The antibody Fv covered a surface of a bacterial YbhB/YbcL family Raf kinase inhibitor-like protein that was built mostly from loops, where prolines and tryptophans lay among charged side chains. All structures and effects on binding described here were computed, and none was measured.

Target sequence: MTISSPAFQHNQSIPPKYTCDGANINPPLTISDVPEDGKSLVLIHDDPDAPVGLWIHWLLWNIDPKTTEIPENSIPKGAVEGTTSWKRTGYGGPCPPDGQHRYFFKLYTLDTKLDLPASTEKDELETAMKDSILAKAELIGLYKRR

Starting Fv: VH: QVQLQESGPGLVKPSETLSLTCTVSGFSLSFHFDHWVRQAPGKGLEWLGVIFGPGITDYNTPFTSRLTISVDTSKNQFSLKLSSVTAADTAVYYCARSMSETGFHWGQGTLVTVSS VL: EIVLTQSPDFQSVTPKEKVTITCRASQSVGRYLHWYQQKPDQSPKLLIKHATELLSGIPSRFSGSGSGTDFTLTINSLEAEDAATYYCQQLDRLPSTFGQGTKLEIK

A model of the two together, with the target as the first chain:
Amino acid sequence: MTISSPAFQHNQSIPPKYTCDGANINPPLTISDVPEDGKSLVLIHDDPDAPVGLWIHWLLWNIDPKTTEIPENSIPKGAVEGTTSWKRTGYGGPCPPDGQHRYFFKLYTLDTKLDLPASTEKDELETAMKDSILAKAELIGLYKRR
Amino acid sequence: QVQLQESGPGLVKPSETLSLTCTVSGFSLSFHFDHWVRQAPGKGLEWLGVIFGPGITDYNTPFTSRLTISVDTSKNQFSLKLSSVTAADTAVYYCARSMSETGFHWGQGTLVTVSS
Amino acid sequence: EIVLTQSPDFQSVTPKEKVTITCRASQSVGRYLHWYQQKPDQSPKLLIKHATELLSGIPSRFSGSGSGTDFTLTINSLEAEDAATYYCQQLDRLPSTFGQGTKLEIK
């Protein structure tokens, strides 16, 4: 299983369009080689380099396992957006207060769908996933403010 | 370089509101994590709360009913208001900005005494 | 809330000795634990971030180890200037919390 983006390469800079310095919309994402027995996908976008611990930028679950593309500024059909470290649902782009940070797009294939409300945060989501993960992939983008 | 400086009254009467301002030089306050921490005389450090983003706040549990943190981006300032103070609120108050590469960048601290 | 418990509360130490200070978290904080030094009438000074990362300008006699719930600050050859109070802080979850502090004095 792989996750990539037509907008930036793994370990390369995220265009400002997808950050707080631009339109602040999710980048386009490409997904391939999802396990055939997968029932749903989970996407977690986070920053481990934030000055206040792991910063959650985007939470999605119940993504259709046949999804191959997530267009920019869009939510996959049937997916639920959870509550991020910004205290709201939805994508919040890279916005490092200083330095260059690593921004992870972590993709998981689950053997089940999840029955969780949009108020769900990362810890509860991860607990619900714990014994259902079939595969994991990641894409890393870099961003530094100008 | 980021520099933080606390200002406000050093003496506050019991039951009144403690009010402090932190002036930040060298940066805009947009998209930063700005904190208040206090230290009672001879005691340890106590985190009070943070303000970040468009004014999102998070307060330490004992203070949720008495504490307000706010920001004035036009003045590069963020502020603390602690209502209904008692002698137990006597402390050195620090403002701080958390930085990804250097951790908390602290102000010099200001002593606030609560006394009748 | 994550409680951080330091040990010892106080230690009287001889110069050039090795000093070990521990910090235990009530639940895992990963590596999001920081160590501070505070001298009288001064602001806290960050020594080590993310459990093990020594900040630029901090003497190499200081080191940190651990992850999850158990963390250690080590001073390999104590100098007189290291007499201070030391705090651990977790910044994995809000509210952020500090340990109660460890005071080191010179014998």

Numbering runs sequentially along each chain. At the start, heavy-chain phenylalanines 31, 33 and 52 covered a patch formed by target Pro51, Val52, Trp55, Trp86 and Cys95, while CDR-H3 hydrogen-bonded to target Asp98 and His101. The light chain met the target's Pro48 to Gly53 loop and Asp123. This design was the first reference, and each variant was built from and compared with the reference of its time.

With heavy-chain Phe52Tyr and light-chain Leu91Ile, predicted affinity increased. The CDR-H2 tyrosine stayed against target Trp55 and exchanged packing on Trp86 for a hydrogen bond to the Ser85 backbone. In CDR-L3, isoleucine kept leucine's contacts with target Val52 and Gly53. The added hydroxyl offered a plausible explanation, although neither substitution was tested alone. Both were carried forward.

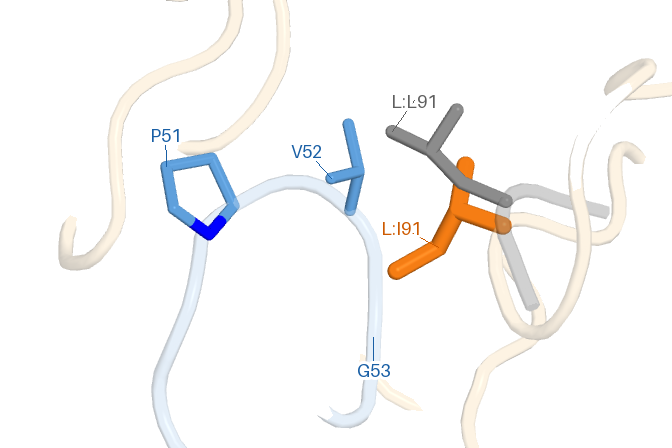
Light-chain Leu91Ile, with the old side chain in gray, the new one in orange, and target Pro51, Val52 and Gly53 in blue. Here and below, any dashes link polar atoms that lie close in one sampled model; the text follows the consensus of the predictions, so the two can differ.

Heavy-chain Met99Gly with light-chain Leu94Phe gave a poorer predicted binder, and the reference stood. The phenylalanine reached target Val52, where leucine had made no steady contact, but glycine gave up methionine's packing against target Asp98. Lost packing or a more flexible CDR-H3 may have outweighed the new contact.

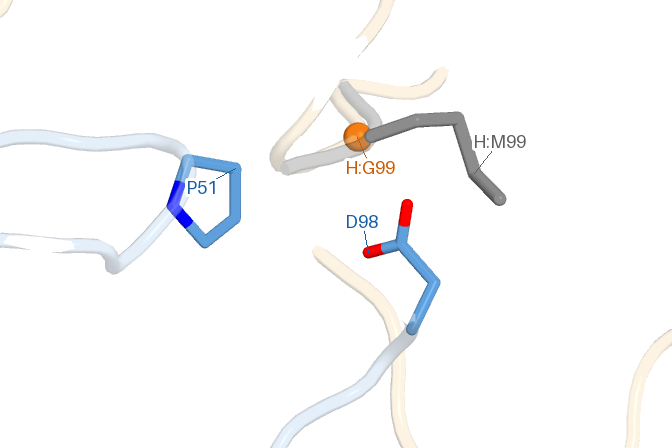
Heavy-chain Met99Gly beside target Pro51 and Asp98.

The heavy-chain substitutions Phe31Val, Phe33Val and Asp58Arg were predicted to be strongly deleterious and were dropped. The variant could not be placed reliably on the target. The valines presumably covered less nonpolar surface than the CDR-H1 rings had, and arginine put a positive charge where aspartate had paired with target Lys87.

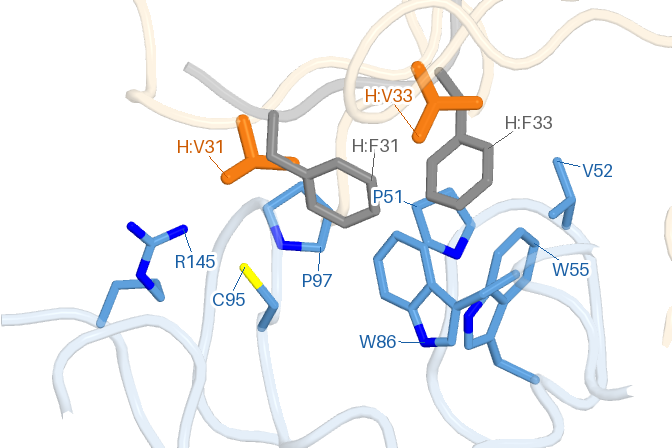
Heavy-chain Phe31Val and Phe33Val, overlaid on the reference pose near target Pro51, Trp55, Trp86 and Pro97.

When heavy-chain Phe31Gly was combined with light-chain Arg93Lys and Leu94Phe, computed binding went up, and all three entered the reference. Glycine surrendered packing on target Trp86 and Cys95 and only grazed Pro97. Lysine preserved the salt bridge to target Asp123, and phenylalanine again met Val52. The ring at heavy-chain 31 thus appeared dispensable, and Met99Gly became the likelier cause of the earlier decline.

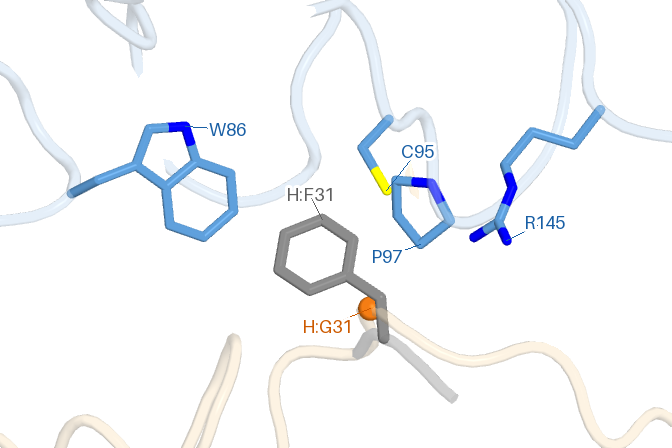
Heavy-chain Phe31Gly with target Trp86, Cys95 and Pro97.

The variant carrying heavy-chain Ile56Val and Asp58Tyr was a better predicted binder and became the reference. Valine retained the contact with target Trp86. The aspartate had by now only brushed target Lys87, whereas tyrosine lay against Lys87 and Trp55 and hydrogen-bonded to the Ser85 backbone. Nearby, heavy-chain Tyr52 gained a bond to the backbone of target Cys95, and the heavy-chain Thr57 backbone gained one to Lys87. A better-seated CDR-H2 seemed to outweigh the loss of the backbone bond between light-chain Ile91 and target Gly53.

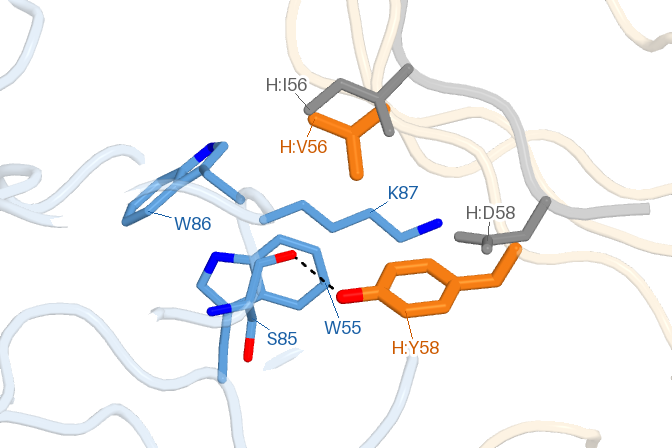
Heavy-chain Ile56Val and Asp58Tyr facing target Trp55, Ser85, Trp86 and Lys87.

Heavy-chain Tyr52Asn and Val56Thr were expected to hurt greatly and were not kept. No dependable model of the complex emerged. Asparagine lacks the ring that had rested on target Trp55 and Trp86, and threonine replaces a valine methyl with a hydroxyl, so the pair was probably ill suited to these tryptophans.

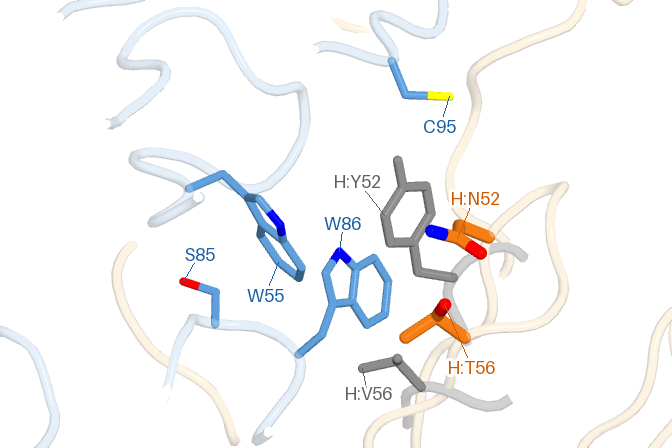
Heavy-chain Tyr52Asn and Val56Thr near target Trp55, Trp86 and Cys95.

After heavy-chain Gly31Phe and Tyr58Phe, predicted affinity decreased, leaving the reference unchanged. The restored ring at 31 scarcely reached target Pro97. Phenylalanine at 58 still lay against target Trp55 and Lys87 but could not bond to the Ser85 backbone, which suggested that the tyrosine hydroxyl contributed.

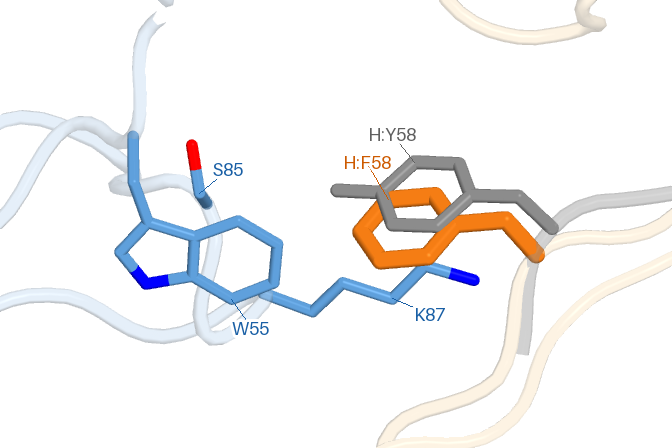
Heavy-chain Tyr58Phe with target Trp55, Ser85 and Lys87.

Two reversions, heavy-chain Tyr52Phe and light-chain Ile91Leu, were predicted to be deleterious and were set aside. The ring at 52 kept both target tryptophans but lost its bond to Cys95, and light-chain Phe94 lost a contact it had acquired with target Trp55. Leucine recovered the backbone bond to target Gly53, apparently without compensating.

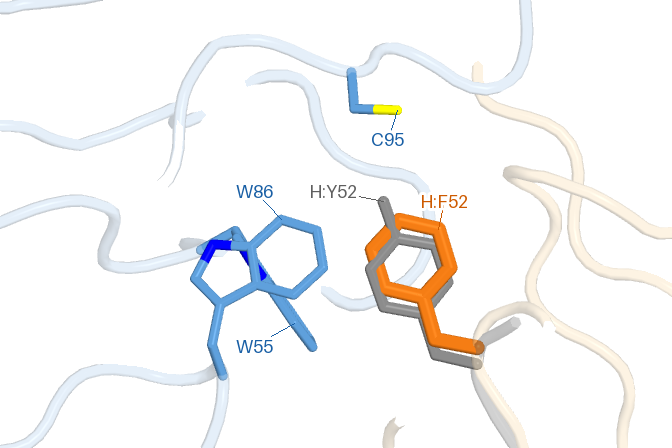
Heavy-chain Tyr52Phe among target Trp55, Trp86 and Cys95.

With heavy-chain Phe33Leu and Val56Glu, computed binding went down sharply, and neither was retained. Leucine still touched target Pro51, Val52 and Trp55 but no longer Pro97. Glutamate made little contact with target Trp86, and the bonds from heavy-chain Tyr52 and Thr57 disappeared. A charge beside the indole may have unsettled CDR-H2, though its effect could not be separated from the leucine's.

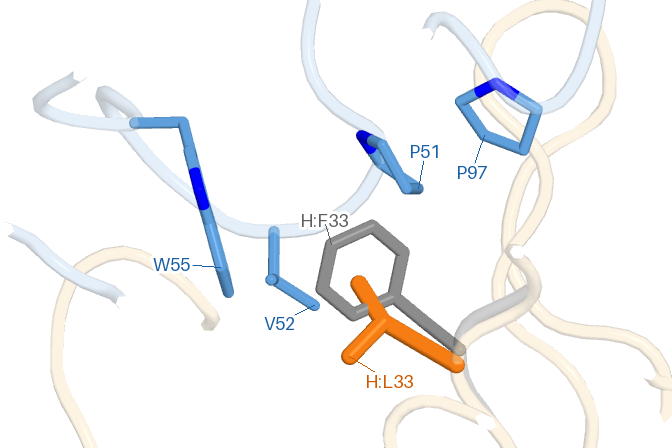
Heavy-chain Phe33Leu against target Pro51, Val52, Trp55 and Pro97.

Heavy-chain His32Leu and Ser100Lys produced a much poorer predicted binder, which was discarded. Leucine preserved the packing on target Pro97. The serine had nestled among target Pro51, Asp98 and His101, its hydroxyl bonding to the last two. Lysine kept the backbone bond to Asp98 but extended toward target Asp49 and Gln100, suggesting that it was too long for the serine's niche.

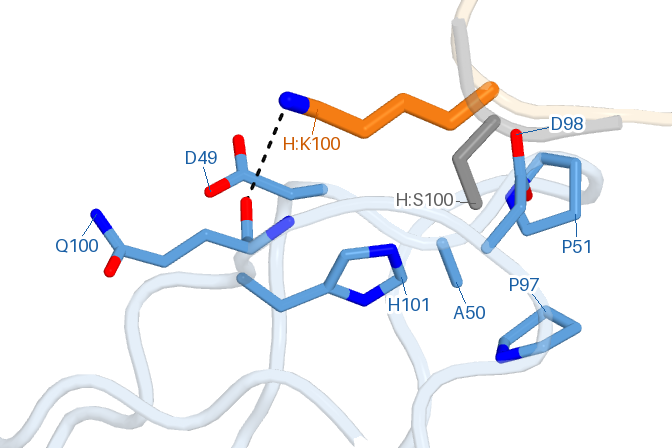
Heavy-chain Ser100Lys with target Asp49, Asp98, Gln100 and His101.

Pairing heavy-chain His32Tyr with Tyr58Asp greatly decreased predicted affinity, so the reference remained. Tyrosine at 32 met target Pro97 as histidine had. Aspartate at 58 lost target Trp55 and Ser85 and hardly reached Lys87, while heavy-chain Tyr52 lost its Cys95 bond and heavy-chain Val56 left Trp86. These changes pointed mainly to position 58.

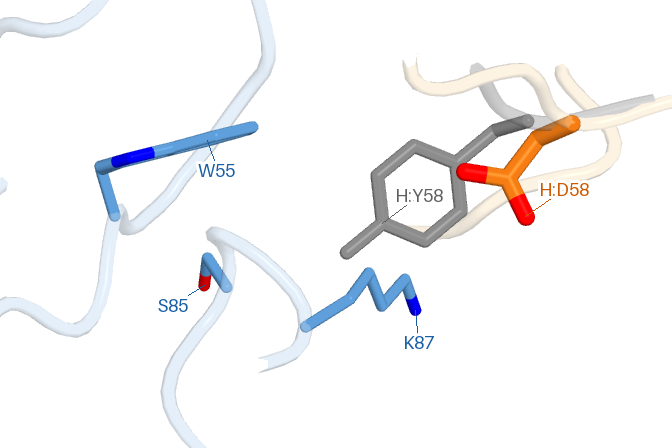
Heavy-chain Tyr58Asp beside target Trp55, Ser85 and Lys87.

Heavy-chain Val56Ile and light-chain Ile91Leu were expected to hurt severely and were not adopted. Each kept its packing partner, target Trp86 and Val52 respectively, and the bond to Gly53 returned. Heavy-chain Ser98 gained contact with target Pro51, but heavy-chain Tyr52 lost its Cys95 bond and light-chain Phe94 left Trp55. The extra carbon at 56 may have shifted CDR-H2, yet the contacts did not explain so large a decline.

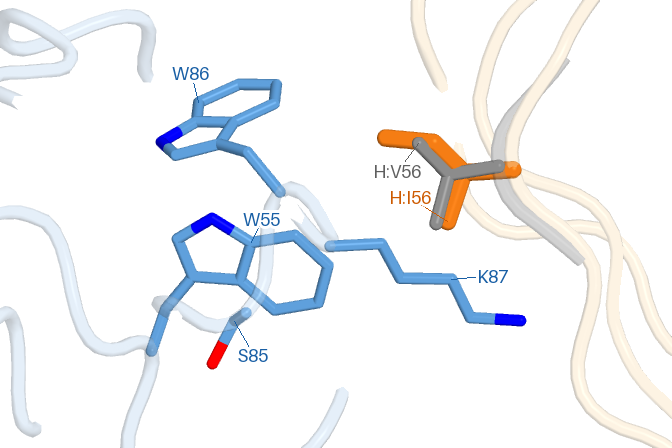
Heavy-chain Val56Ile near target Trp55, Ser85, Trp86 and Lys87.

For heavy-chain Phe33Val with Tyr58Gly, computed binding fell far below that of the reference, which was retained. The binding arrangement was uncertain. Both substitutions removed rings that had lain against target Trp55, probably leaving it poorly covered, and glycine had no side chain to bond to Ser85.

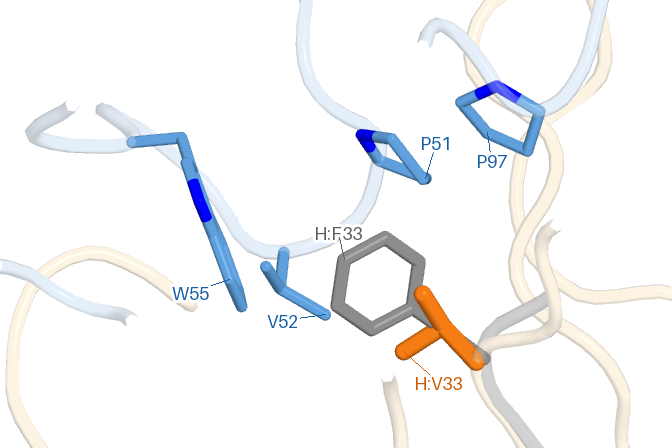
Heavy-chain Phe33Val with target Pro51, Val52, Trp55 and Pro97.

Heavy-chain Phe33Leu and Ser100Tyr, together with light-chain Phe94Leu, were predicted to be highly deleterious and went no further. Without a trustworthy pose, the cause could only be inferred: two rings beside target Val52 and Trp55 were gone, and a bulky one replaced the small serine next to Asp98 and His101.

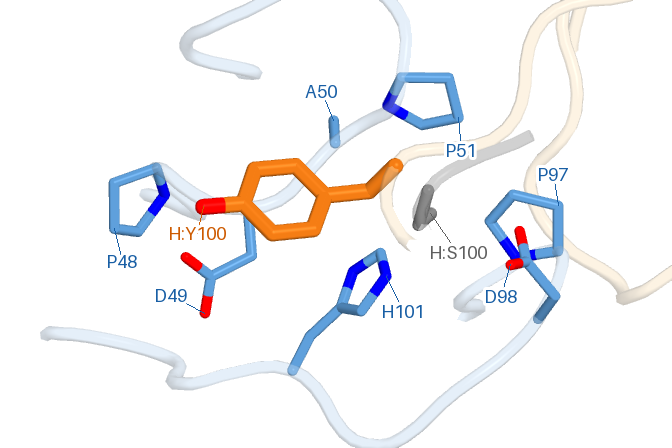
Heavy-chain Ser100Tyr, superimposed on the reference pose near target Pro51, Asp98 and His101.

The heavy-chain Tyr52Phe and Tyr58His variant was a far poorer predicted binder and did not replace the reference. Phenylalanine again forfeited the bond to target Cys95. Histidine maintained the Ser85 bond and Lys87 packing but lost target Trp55, which heavy-chain Val56 now touched. Hydrogen bonding at 58 may therefore have been insufficient without the larger ring.

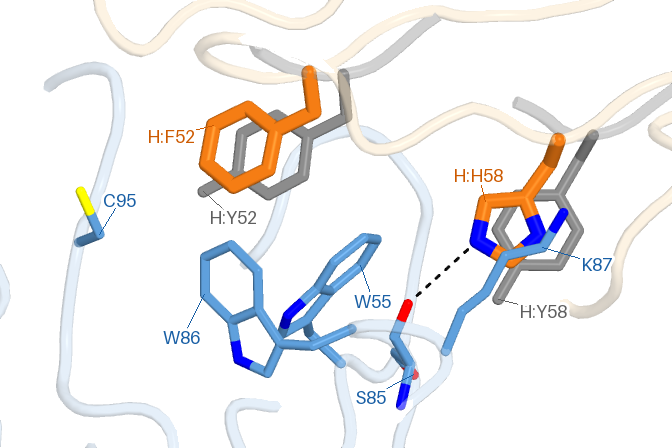
Heavy-chain Tyr52Phe and Tyr58His with target Trp55, Ser85, Trp86, Lys87 and Cys95.

On introducing heavy-chain Gly31Phe and Tyr58Asp, predicted affinity decreased steeply, and the pair was left behind. The phenylalanine only skimmed target Cys95 and Pro97, and heavy-chain His32 lost Pro97. Aspartate again gave up target Trp55 and Ser85, with the same losses at heavy-chain 52 and 56 as before, implying that the tyrosine at 58 helped position its neighbours.

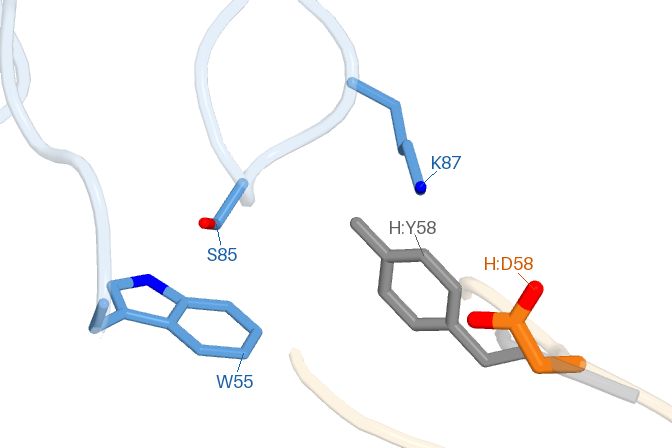
Heavy-chain Tyr58Asp shown with target Trp55, Ser85 and Lys87.

The best design overall was the fifth variant, a far better predicted binder than the starting Fv, with a confidently modelled interface. It carried heavy-chain Phe31Gly, Phe52Tyr, Ile56Val and Asp58Tyr, and light-chain Leu91Ile, Arg93Lys and Leu94Phe.

Final Fv: VH: QVQLQESGPGLVKPSETLSLTCTVSGFSLSGHFDHWVRQAPGKGLEWLGVIYGPGVTYYNTPFTSRLTISVDTSKNQFSLKLSSVTAADTAVYYCARSMSETGFHWGQGTLVTVSS VL: EIVLTQSPDFQSVTPKEKVTITCRASQSVGRYLHWYQQKPDQSPKLLIKHATELLSGIPSRFSGSGSGTDFTLTINSLEAEDAATYYCQQIDKFPSTFGQGTKLEIK

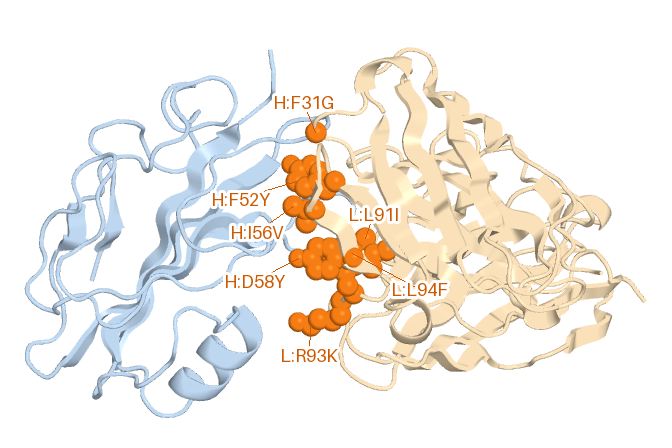
The final complex, with the target in pale blue, the binder in pale orange and side chains that differ from the start as orange spheres.

The predictions favored aromatic rings around target Trp55: heavy-chain Phe33, Tyr52 and Tyr58, and light-chain Phe94. The tyrosines combined packing with hydrogen bonds to the target backbone at Cys95 and Ser85. Also favored were a compact, nonpolar valine at heavy-chain 56 against target Trp86, methionine at heavy-chain 99, and a small hydroxyl side chain at heavy-chain 100 beside target Asp98 and His101. In the light chain, isoleucine at 91 accompanied the better predictions, and either lysine or arginine at 93 paired with target Asp123. Heavy-chain 31 needed no ring.

The predictions disfavored variants that shrank heavy-chain Phe33, stripped the ring or hydroxyl from heavy-chain Tyr52 or Tyr58, added bulk or polarity at heavy-chain 56, or enlarged heavy-chain Ser100. Because substitutions always came in groups, each preference remained an inference from combined effects.